The target is a nucleoside deaminase from Candidatus Jorgensenbacteria, possibly one domain of the full protein: MNGMMQELDRKFMEVAINEAKKSKARGDYAFGAAVAYGAELLAMGGNRVRTKNDSTKHVELEVIQYAVGQRMERYLTGCTLYTTCEPCLMCLGAAHWAGIARVVYGISQDDLAEHGKTHSTSAFRYRPSPISSRELIRQCPDTIHITLQQLMRDECIAILG

The starting design is a 90-residue minibinder: REYFDRNRLALMLYLRAKAKAQAYARKGEEFSEKKAEELRRELREAAKAFLKKHGLDEEVYADDVDALVDLFVAGFPYYLELARSGKLRR

Predicted structure:
Amino acid sequence: MNGMMQELDRKFMEVAINEAKKSKARGDYAFGAAVAYGAELLAMGGNRVRTKNDSTKHVELEVIQYAVGQRMERYLTGCTLYTTCEPCLMCLGAAHWAGIARVVYGISQDDLAEHGKTHSTSAFRYRPSPISSRELIRQCPDTIHITLQQLMRDECIAILG
Amino acid sequence: REYFDRNRLALMLYLRAKAKAQAYARKGEEFSEKKAEELRRELREAAKAFLKKHGLDEEVYADDVDALVDLFVAGFPYYLELARSGKLRR
């Protein structure tokens, strides 16, 4: 079972990566995500901030909302969020309220900040979270019970360009 | 619309894989690499039929189909174990 889950984690990240590539091709930020319960895929999607002209259309929030509908339950207890970029404070908060147990991410908020130093333009701004998911969890040890795992960092960095 | 279509495709493929795992459990069948290749072909054909039915371009969705089929074939042993233990839900 454990080795099976390690393989599945990579497959779910590949789904998220594919979504990120489609977002990039559409002119959105190159971010993608998926929500799973064990081996069950509940939702997948890509960033739509630019194409929906909505600064809150972060992919993590979108897939969490969809997954709640798929589960016919208010909470995503025991679910894993797979995302190509470490969630910002808004999206980690959404994961927390949804009861998500584990977040698997590709690039860190530090990685995003470095990318933004050389790739931000007036037309395409990279705005890293003011606090990383890792740090927010560390600051709230009694209340935020989300484990973080980094996976496929180089593949996710490559999507950014 | 594209967002919904990709998630609907994923749901359809998952449900086919789940139903097949439940059938394996009922019949006592084992899952092998040969059976994995058969499942892969079956899921790809189901995806093609779904795309045609909904007027969706196969080339646009080719990477989605590849990633989803790979995922559900990799997940099949997990679905089968849950089905054998009575823990795989509809």
């Amino acid at each position: 079972m454990n080795g099976m889950m390690q393989e599945l984690d990579r497959k779910f990240m590949e789904v998220a990566i594919n979504e990120a590539k489609k977002s990039k091709a559409r002119g959105d930020y190159a971010f993608g995500a998926a929500v799973a319960y064990g081996a069950e895929l509940l939702a997948m999607g890509g960033n739509r901030v630019r194409t929906k002209n909505d600064s809150t259309k972060h992919v993590e929030l979108e897939v969490i909302q969809y997954a709640v509908g798929q589960r016919m339950e208010r909470y995503l207890t025991g679910c894993t969020l797979y995302t190509t970029c470490e969630p910002c404070l808004m999206c980690l908060g959404a994961a927390h309220w949804a009861g998500i147990a584990r977040v698997v991410y590709g690039i860190s908020q530090d990685d995003l900040a470095e990318h933004g130093k050389t790739h931000s333009t007036s037309a395409f701004r990279y705005r890293p979270s003011p606090i990383s998911s890792r740090e927010l969890i560390r600051q709230c040890p009694d209340t935020i019970h989300i484990t973080l795992q980094q996976l496929m960092r180089d593949e996710c960095i490559a999507i950014l360009g | 619309r594209e967002y919904f279509d990709r998630n609907r495709l994923a749901l359809m493929l998952y449900l086919r894989a789940k139903a097949k795992a439940q059938a394996y459990a009922r019949k006592g069948e084992e899952f092998s690499e040969k059976k994995a290749e058969e499942l892969r072909r079956e899921l790809r054909e189901a995806a093609k039929a779904f795309l045609k039915k909904h007027g969706l371009d196969e080339e646009v969705y080719a990477d989605d189909v590849d990633a989803l089929v790979d995922l559900f074939v990799a997940g099949f042993p997990y679905y089968l174990e849950l089905a054998r233990s009575g823990k795989l839900r509809r």

The site on the target combines a helical face running from M4 to R26, a strand and loop stretch from Y37 to R48, and another helix carrying E62 and Y66. Greasy side chains such as F12, V15, L41 and M44 lie alongside charged ones such as K11, E19 and K22. The binder meets this surface with its first and third helices. All structures and binding changes here are computed from modelled interfaces, and none is measured. Each round makes one mutation in the incumbent, the best design so far, and is judged against it.

Round 1 makes Y3F in the binder's first helix, and the mutation is predicted to be advantageous. The tyrosine lies against the target's G45 and Y66 and hydrogen bonds to the backbone of E62. Phenylalanine gives up that bond and keeps the packing. The ring seems to be what counts, and the hydroxyl may not repay the cost of taking it out of water. Y3F joins the incumbent.

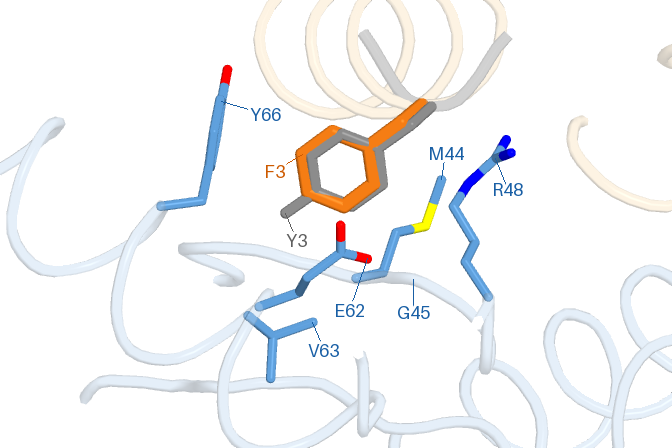
Y3F near target G45, E62 and Y66, with the old side chain in gray, the new one in orange and the target's residues in blue. Throughout, dashed lines are the polar contacts of just the one model drawn; the text goes by what most predictions agree on, which may be fewer bonds.

In round 2, L71M in the third helix has a strongly negative predicted effect. Leucine rests against the target's K11, F12 and L41. Methionine keeps these and reaches V15 too, but the binder's A74 loses touch with K11. A longer, more flexible chain probably fills this spot less snugly than branched leucine, which stays.

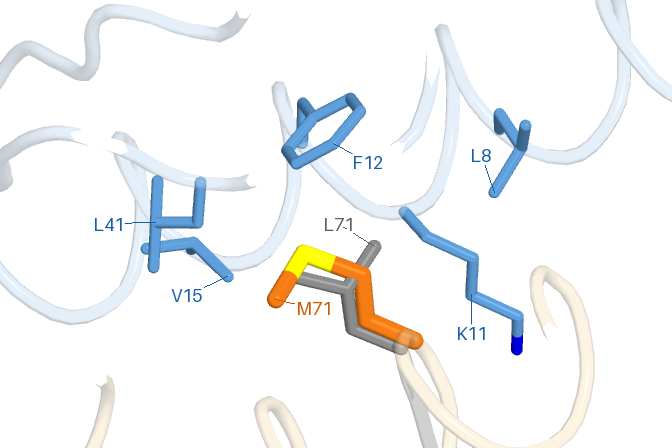
L71M among target L8, K11, F12, V15 and L41.

Round 3 tries D63L, also in the third helix, and it is predicted to be damaging. The aspartate only grazes the target's N18, while the mutant makes a backbone hydrogen bond to it. The leucine side chain finds nothing to pack against, so the likely cost is a greasy group left in water where a charge was comfortable.

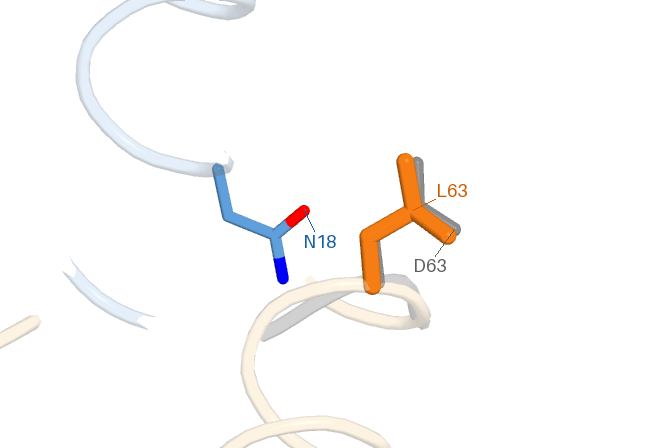
D63L beside target N18.

The predicted effect of R6Y in round 4 is negative. This first-helix arginine forms a salt bridge with the target's E19 and leans on K22 and M44, though it also sits near the positive charges of K22 and R26. Tyrosine removes that repulsion and lies against E19 and M44, but cannot form the bridge. Elsewhere, the binder's E2 pairs with target R48, and its V60 loses a backbone hydrogen bond to K22. On balance, the charge pair with E19 appears worth keeping.

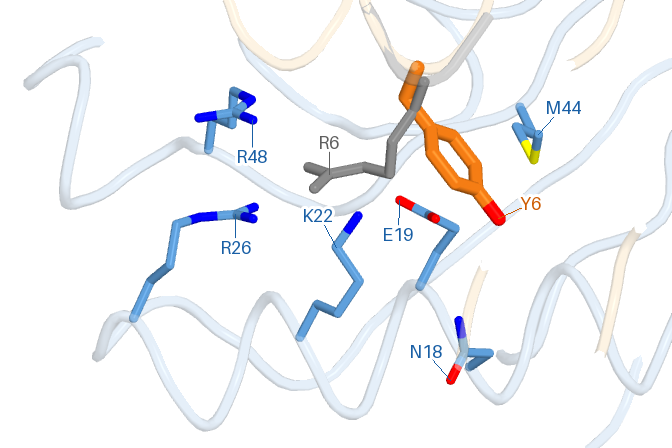
R6Y with target E19, K22, R26, M44 and R48.

Round 5 brings A10L to the first helix, a mutation predicted to be severely damaging. The alanine just brushes the target's L41 and M44. With leucine, the binder can no longer be placed on the target with confidence, so there are no new contacts to interpret. The small gap beside alanine may be too tight for anything much larger.

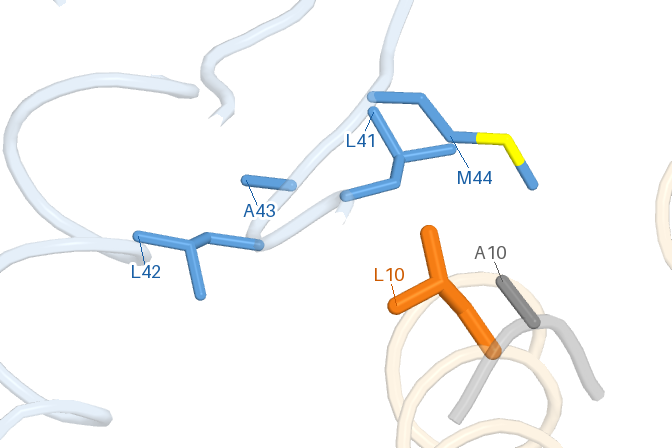
A10L by the target strand from L41 to M44.

Round 6 puts A10E at the same position, and its predicted effect is strongly negative. Glutamate presses on the target's L41, which alanine hardly reaches, and the binder's F72 loses its own contact with L41. A charge is a poor match for these hydrophobic neighbours, but since leucine also fares badly, bulk is the likelier shared problem. A10 remains.

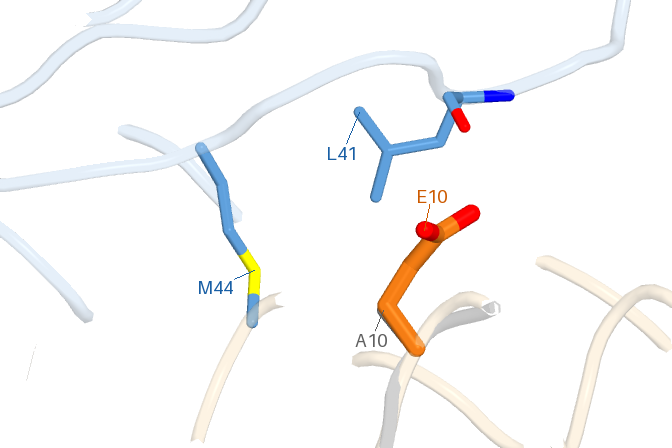
A10E next to target L41 and M44.

N7R, in round 7, is predicted to be damaging. The binder's asparagine hydrogen bonds to the backbone of target M44 and packs against Y66, and arginine does both as well. The losses fall on its first-helix neighbours: F3 and F4 come away from Y66, and R6 from M44. The binder's D63 gains a backbone hydrogen bond to target N18, but the longer side chain seems to unsettle more than that can repair.

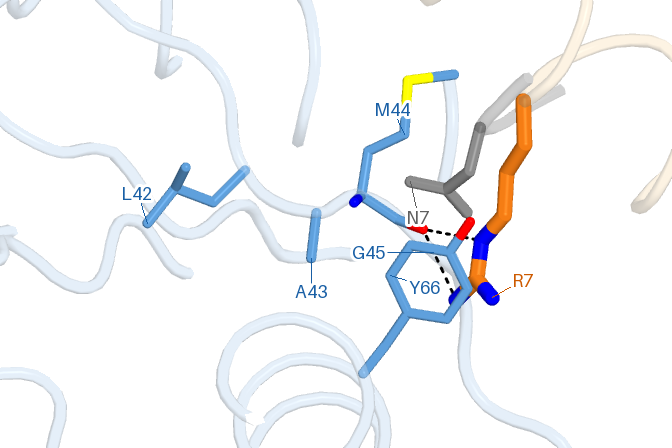
N7R with target M44, G45 and Y66.

For P77G in round 8, the predicted effect is strongly negative. The proline, in the binder's third helix, sits against the target's M4. Glycine makes no lasting contact, and the binder adopts a different pose. Proline offers both a small hydrophobic surface and a rigid backbone, and losing either could account for the shift.

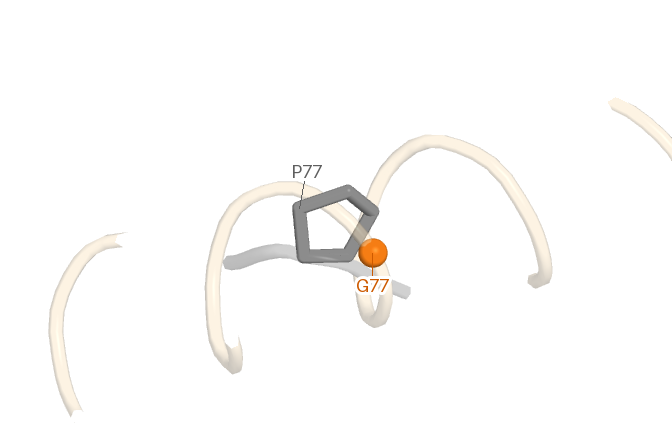
P77G with the old binder laid onto the new pose, where no target residue is close enough to be drawn.

Round 9 makes D64L in the third helix, and the predicted effect is positive. The aspartate hydrogen bonds to the target's N18 and forms a salt bridge with K22, but it also lies near the like charge of E19. Leucine trades all of this for packing on M44. Around it, the binder's E2 takes over the pairing with K22 and A10 settles against M44, while R6 leaves M44 and V60 loses its bond to K22.

The gain plausibly comes from covering a methionine and removing an acid from beside E19. The same substitution one position earlier, in round 3, finds no such hydrophobic partner. The incumbent now carries Y3F and D64L.

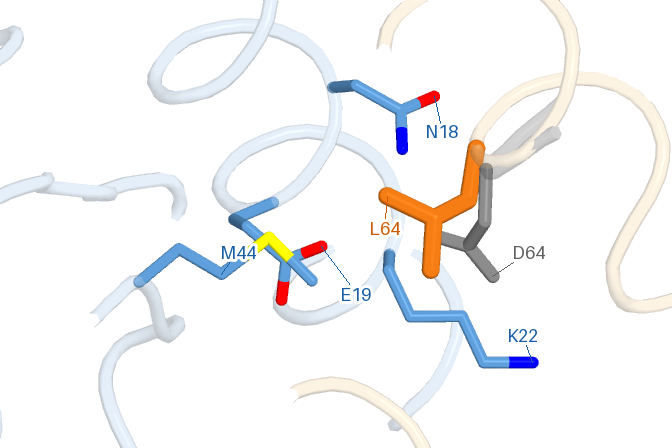
D64L among target N18, E19, K22 and M44.

Round 10 tests N7Q, which is predicted to be damaging. Glutamine preserves asparagine's hydrogen bond to the backbone of target M44 and its contact with Y66, and adds packing on M44. Those contacts do not explain the loss. Taken with N7R, the result suggests that the short reach of asparagine suits this spot.

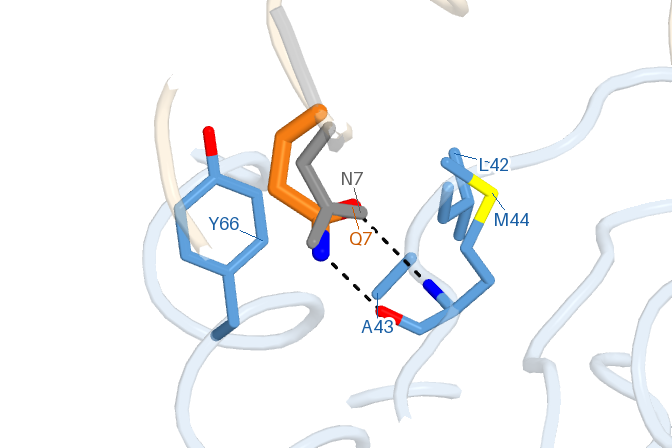
N7Q near target A43, M44 and Y66.

In round 11, Y78F is predicted to be tolerated, with no clear gain or loss. This third-helix tyrosine covers the target's M1, M4, L8 and A39, and phenylalanine adds M5. The hydroxyl appears to matter little on this greasy patch. With no improvement, the incumbent keeps tyrosine.

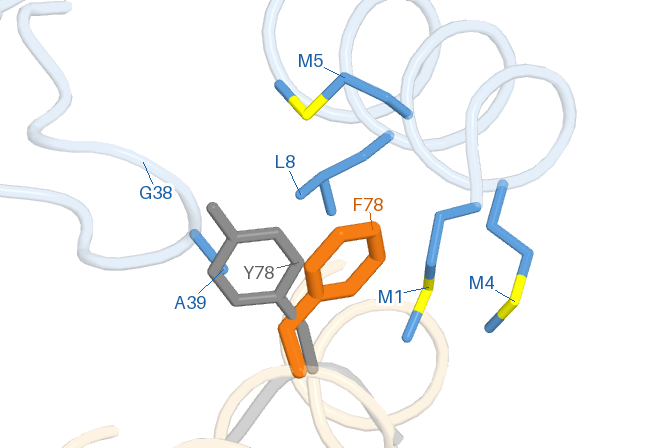
Y78F against target M1, M4, M5, L8 and A39.

The predicted effect of R1Q in round 12 is neutral. Arginine, at the loose start of the binder, lies near the positive charges of the target's R48 and K52. Glutamine removes that pairing of like charges but makes no stable contact, and the binder's Y78 slips off target M1. Repulsion at such an exposed end is probably weak to begin with, and R1 stays.

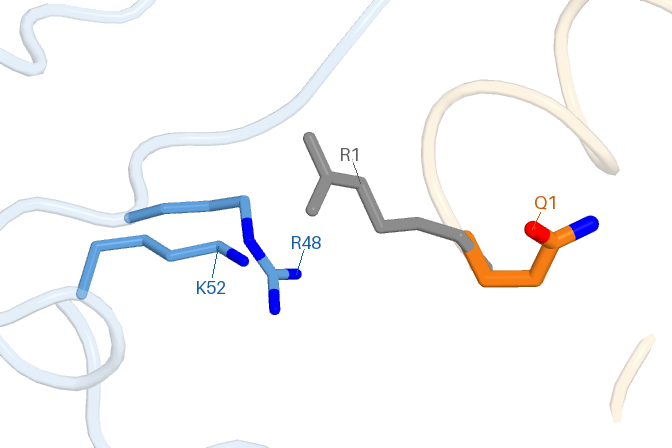
R1Q near target R48 and K52.

Y78I follows in round 13 and is predicted to be tolerated. Isoleucine keeps tyrosine's contacts with the target's M4, L8 and A39 but falls short of M1. An aromatic ring therefore seems optional here, provided a hydrophobic side chain covers the patch. The incumbent is unchanged.

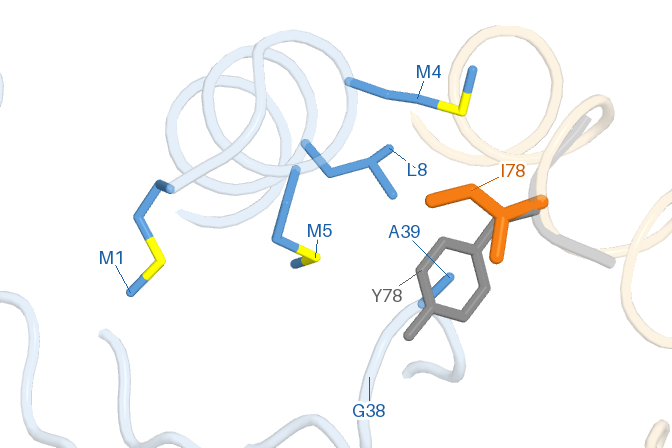
Y78I with target M1, M4, L8 and A39.

Round 14 introduces A67V in the third helix, and it is predicted to be advantageous. Alanine scarcely reaches the target's V15, whereas valine packs against both V15 and N18. The binder's A10 loses its contact with M44, apparently an affordable price. The extra methyl groups seem to fill spare room over the target helix, and A67V joins Y3F and D64L in the incumbent.

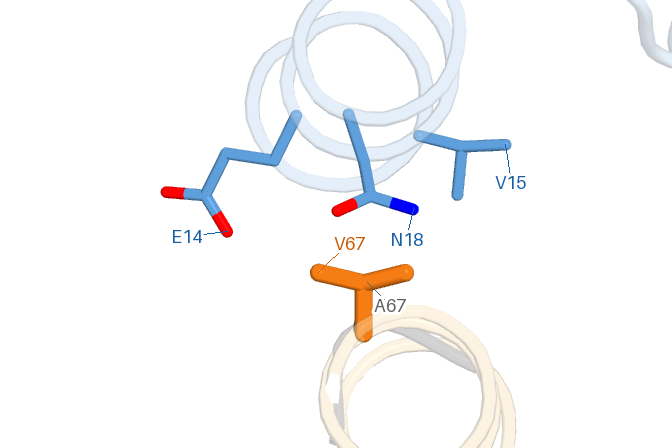
A67V facing target E14, V15 and N18.

Round 15 changes that valine with V67S, and the predicted effect is negative. Serine still touches the target's V15 but loses N18. Like alanine, it is probably too small to fill the space, and it also sets a polar hydroxyl against a hydrophobic side chain. Valine is retained.

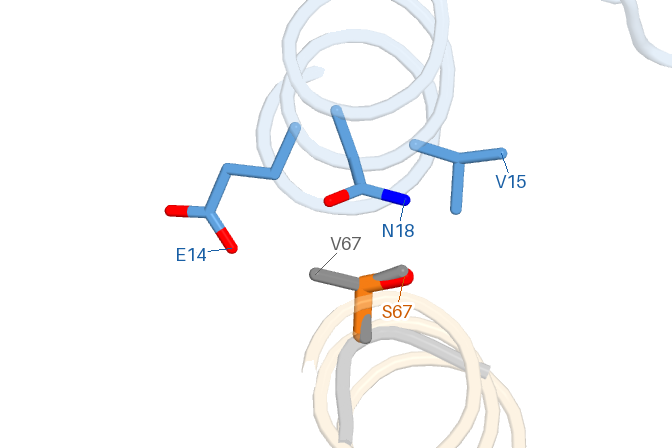
V67S facing target E14, V15 and N18.

L68Y, the mutation in round 16, is predicted to be severely damaging. This third-helix leucine packs on the target's M44, and so does tyrosine. However, the binder's L64 loses M44 and its E2 loses the salt bridge with K22, while Y78 picks up target M5. The large ring likely crowds the area around M44 and displaces the contacts that came with D64L.

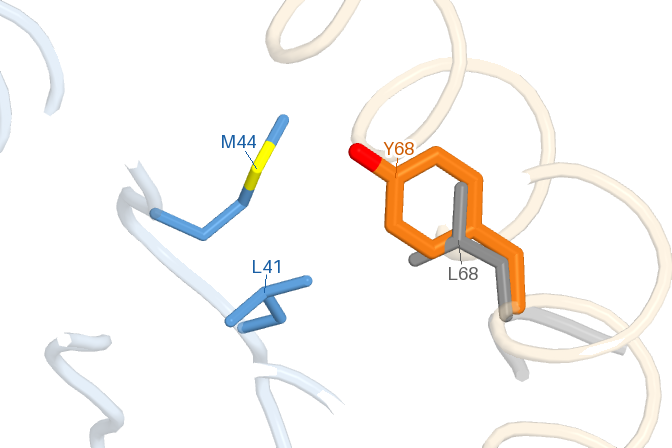
L68Y beside target L41 and M44.

Round 17 repeats Y78F, now with V67 present, and the predicted effect is neutral. As before, phenylalanine keeps the target's M1, M4, L8 and A39 and adds M5. The binder's D70 also comes near the like charge of target E14. The result agrees with the earlier tests at this position, and tyrosine stays.

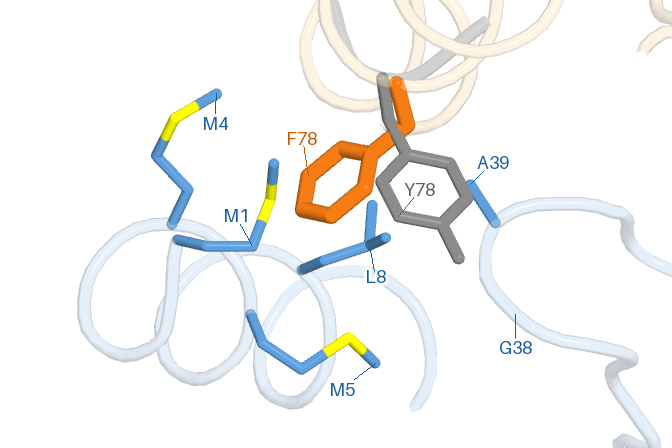
Y78F among target M1, M4, M5, L8 and A39.

The best design overall carries Y3F, D64L and A67V. It is predicted to bind far better than the starting design, and its interface is modelled with confidence. Its sequence is: REFFDRNRLALMLYLRAKAKAQAYARKGEEFSEKKAEELRRELREAAKAFLKKHGLDEEVYADLVDVLVDLFVAGFPYYLELARSGKLRR

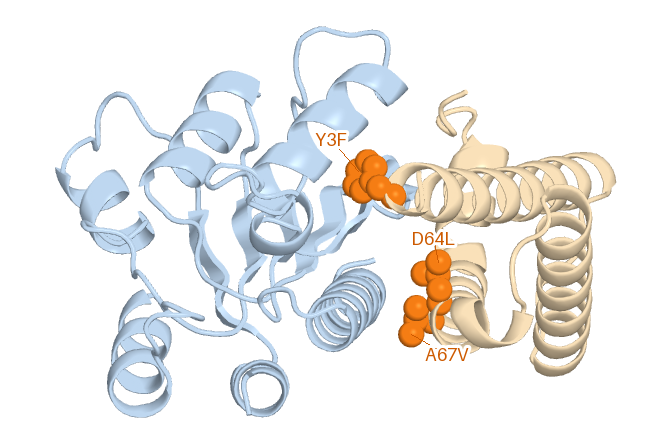
The whole final complex, with the target in pale blue, the binder in pale orange and the side chains that differ from the start as orange spheres.

For this target, the predictions favor closely fitted hydrophobic side chains along the binder's third helix: leucines at 64 and 68 on the target's M44, valine at 67 on V15 and N18, and leucine at 71 against K11, F12 and L41. Further along, they favor proline at 77 on the target's M4, while position 78 accepts tyrosine, phenylalanine or isoleucine.

On the binder's first helix, they favor phenylalanine at 3 against the target's G45 and Y66, arginine at 6 to pair with E19, a short asparagine at 7 to bond with the backbone of M44, and a small alanine at 10. They count against extra length or bulk at binder positions 7, 10, 68 and 71, serine at 67, glycine at 77, and leucine at 63, where it has nothing to cover. Added contacts alone are a poor guide here, since a side chain that touches more of the target can also cost its neighbours their hold.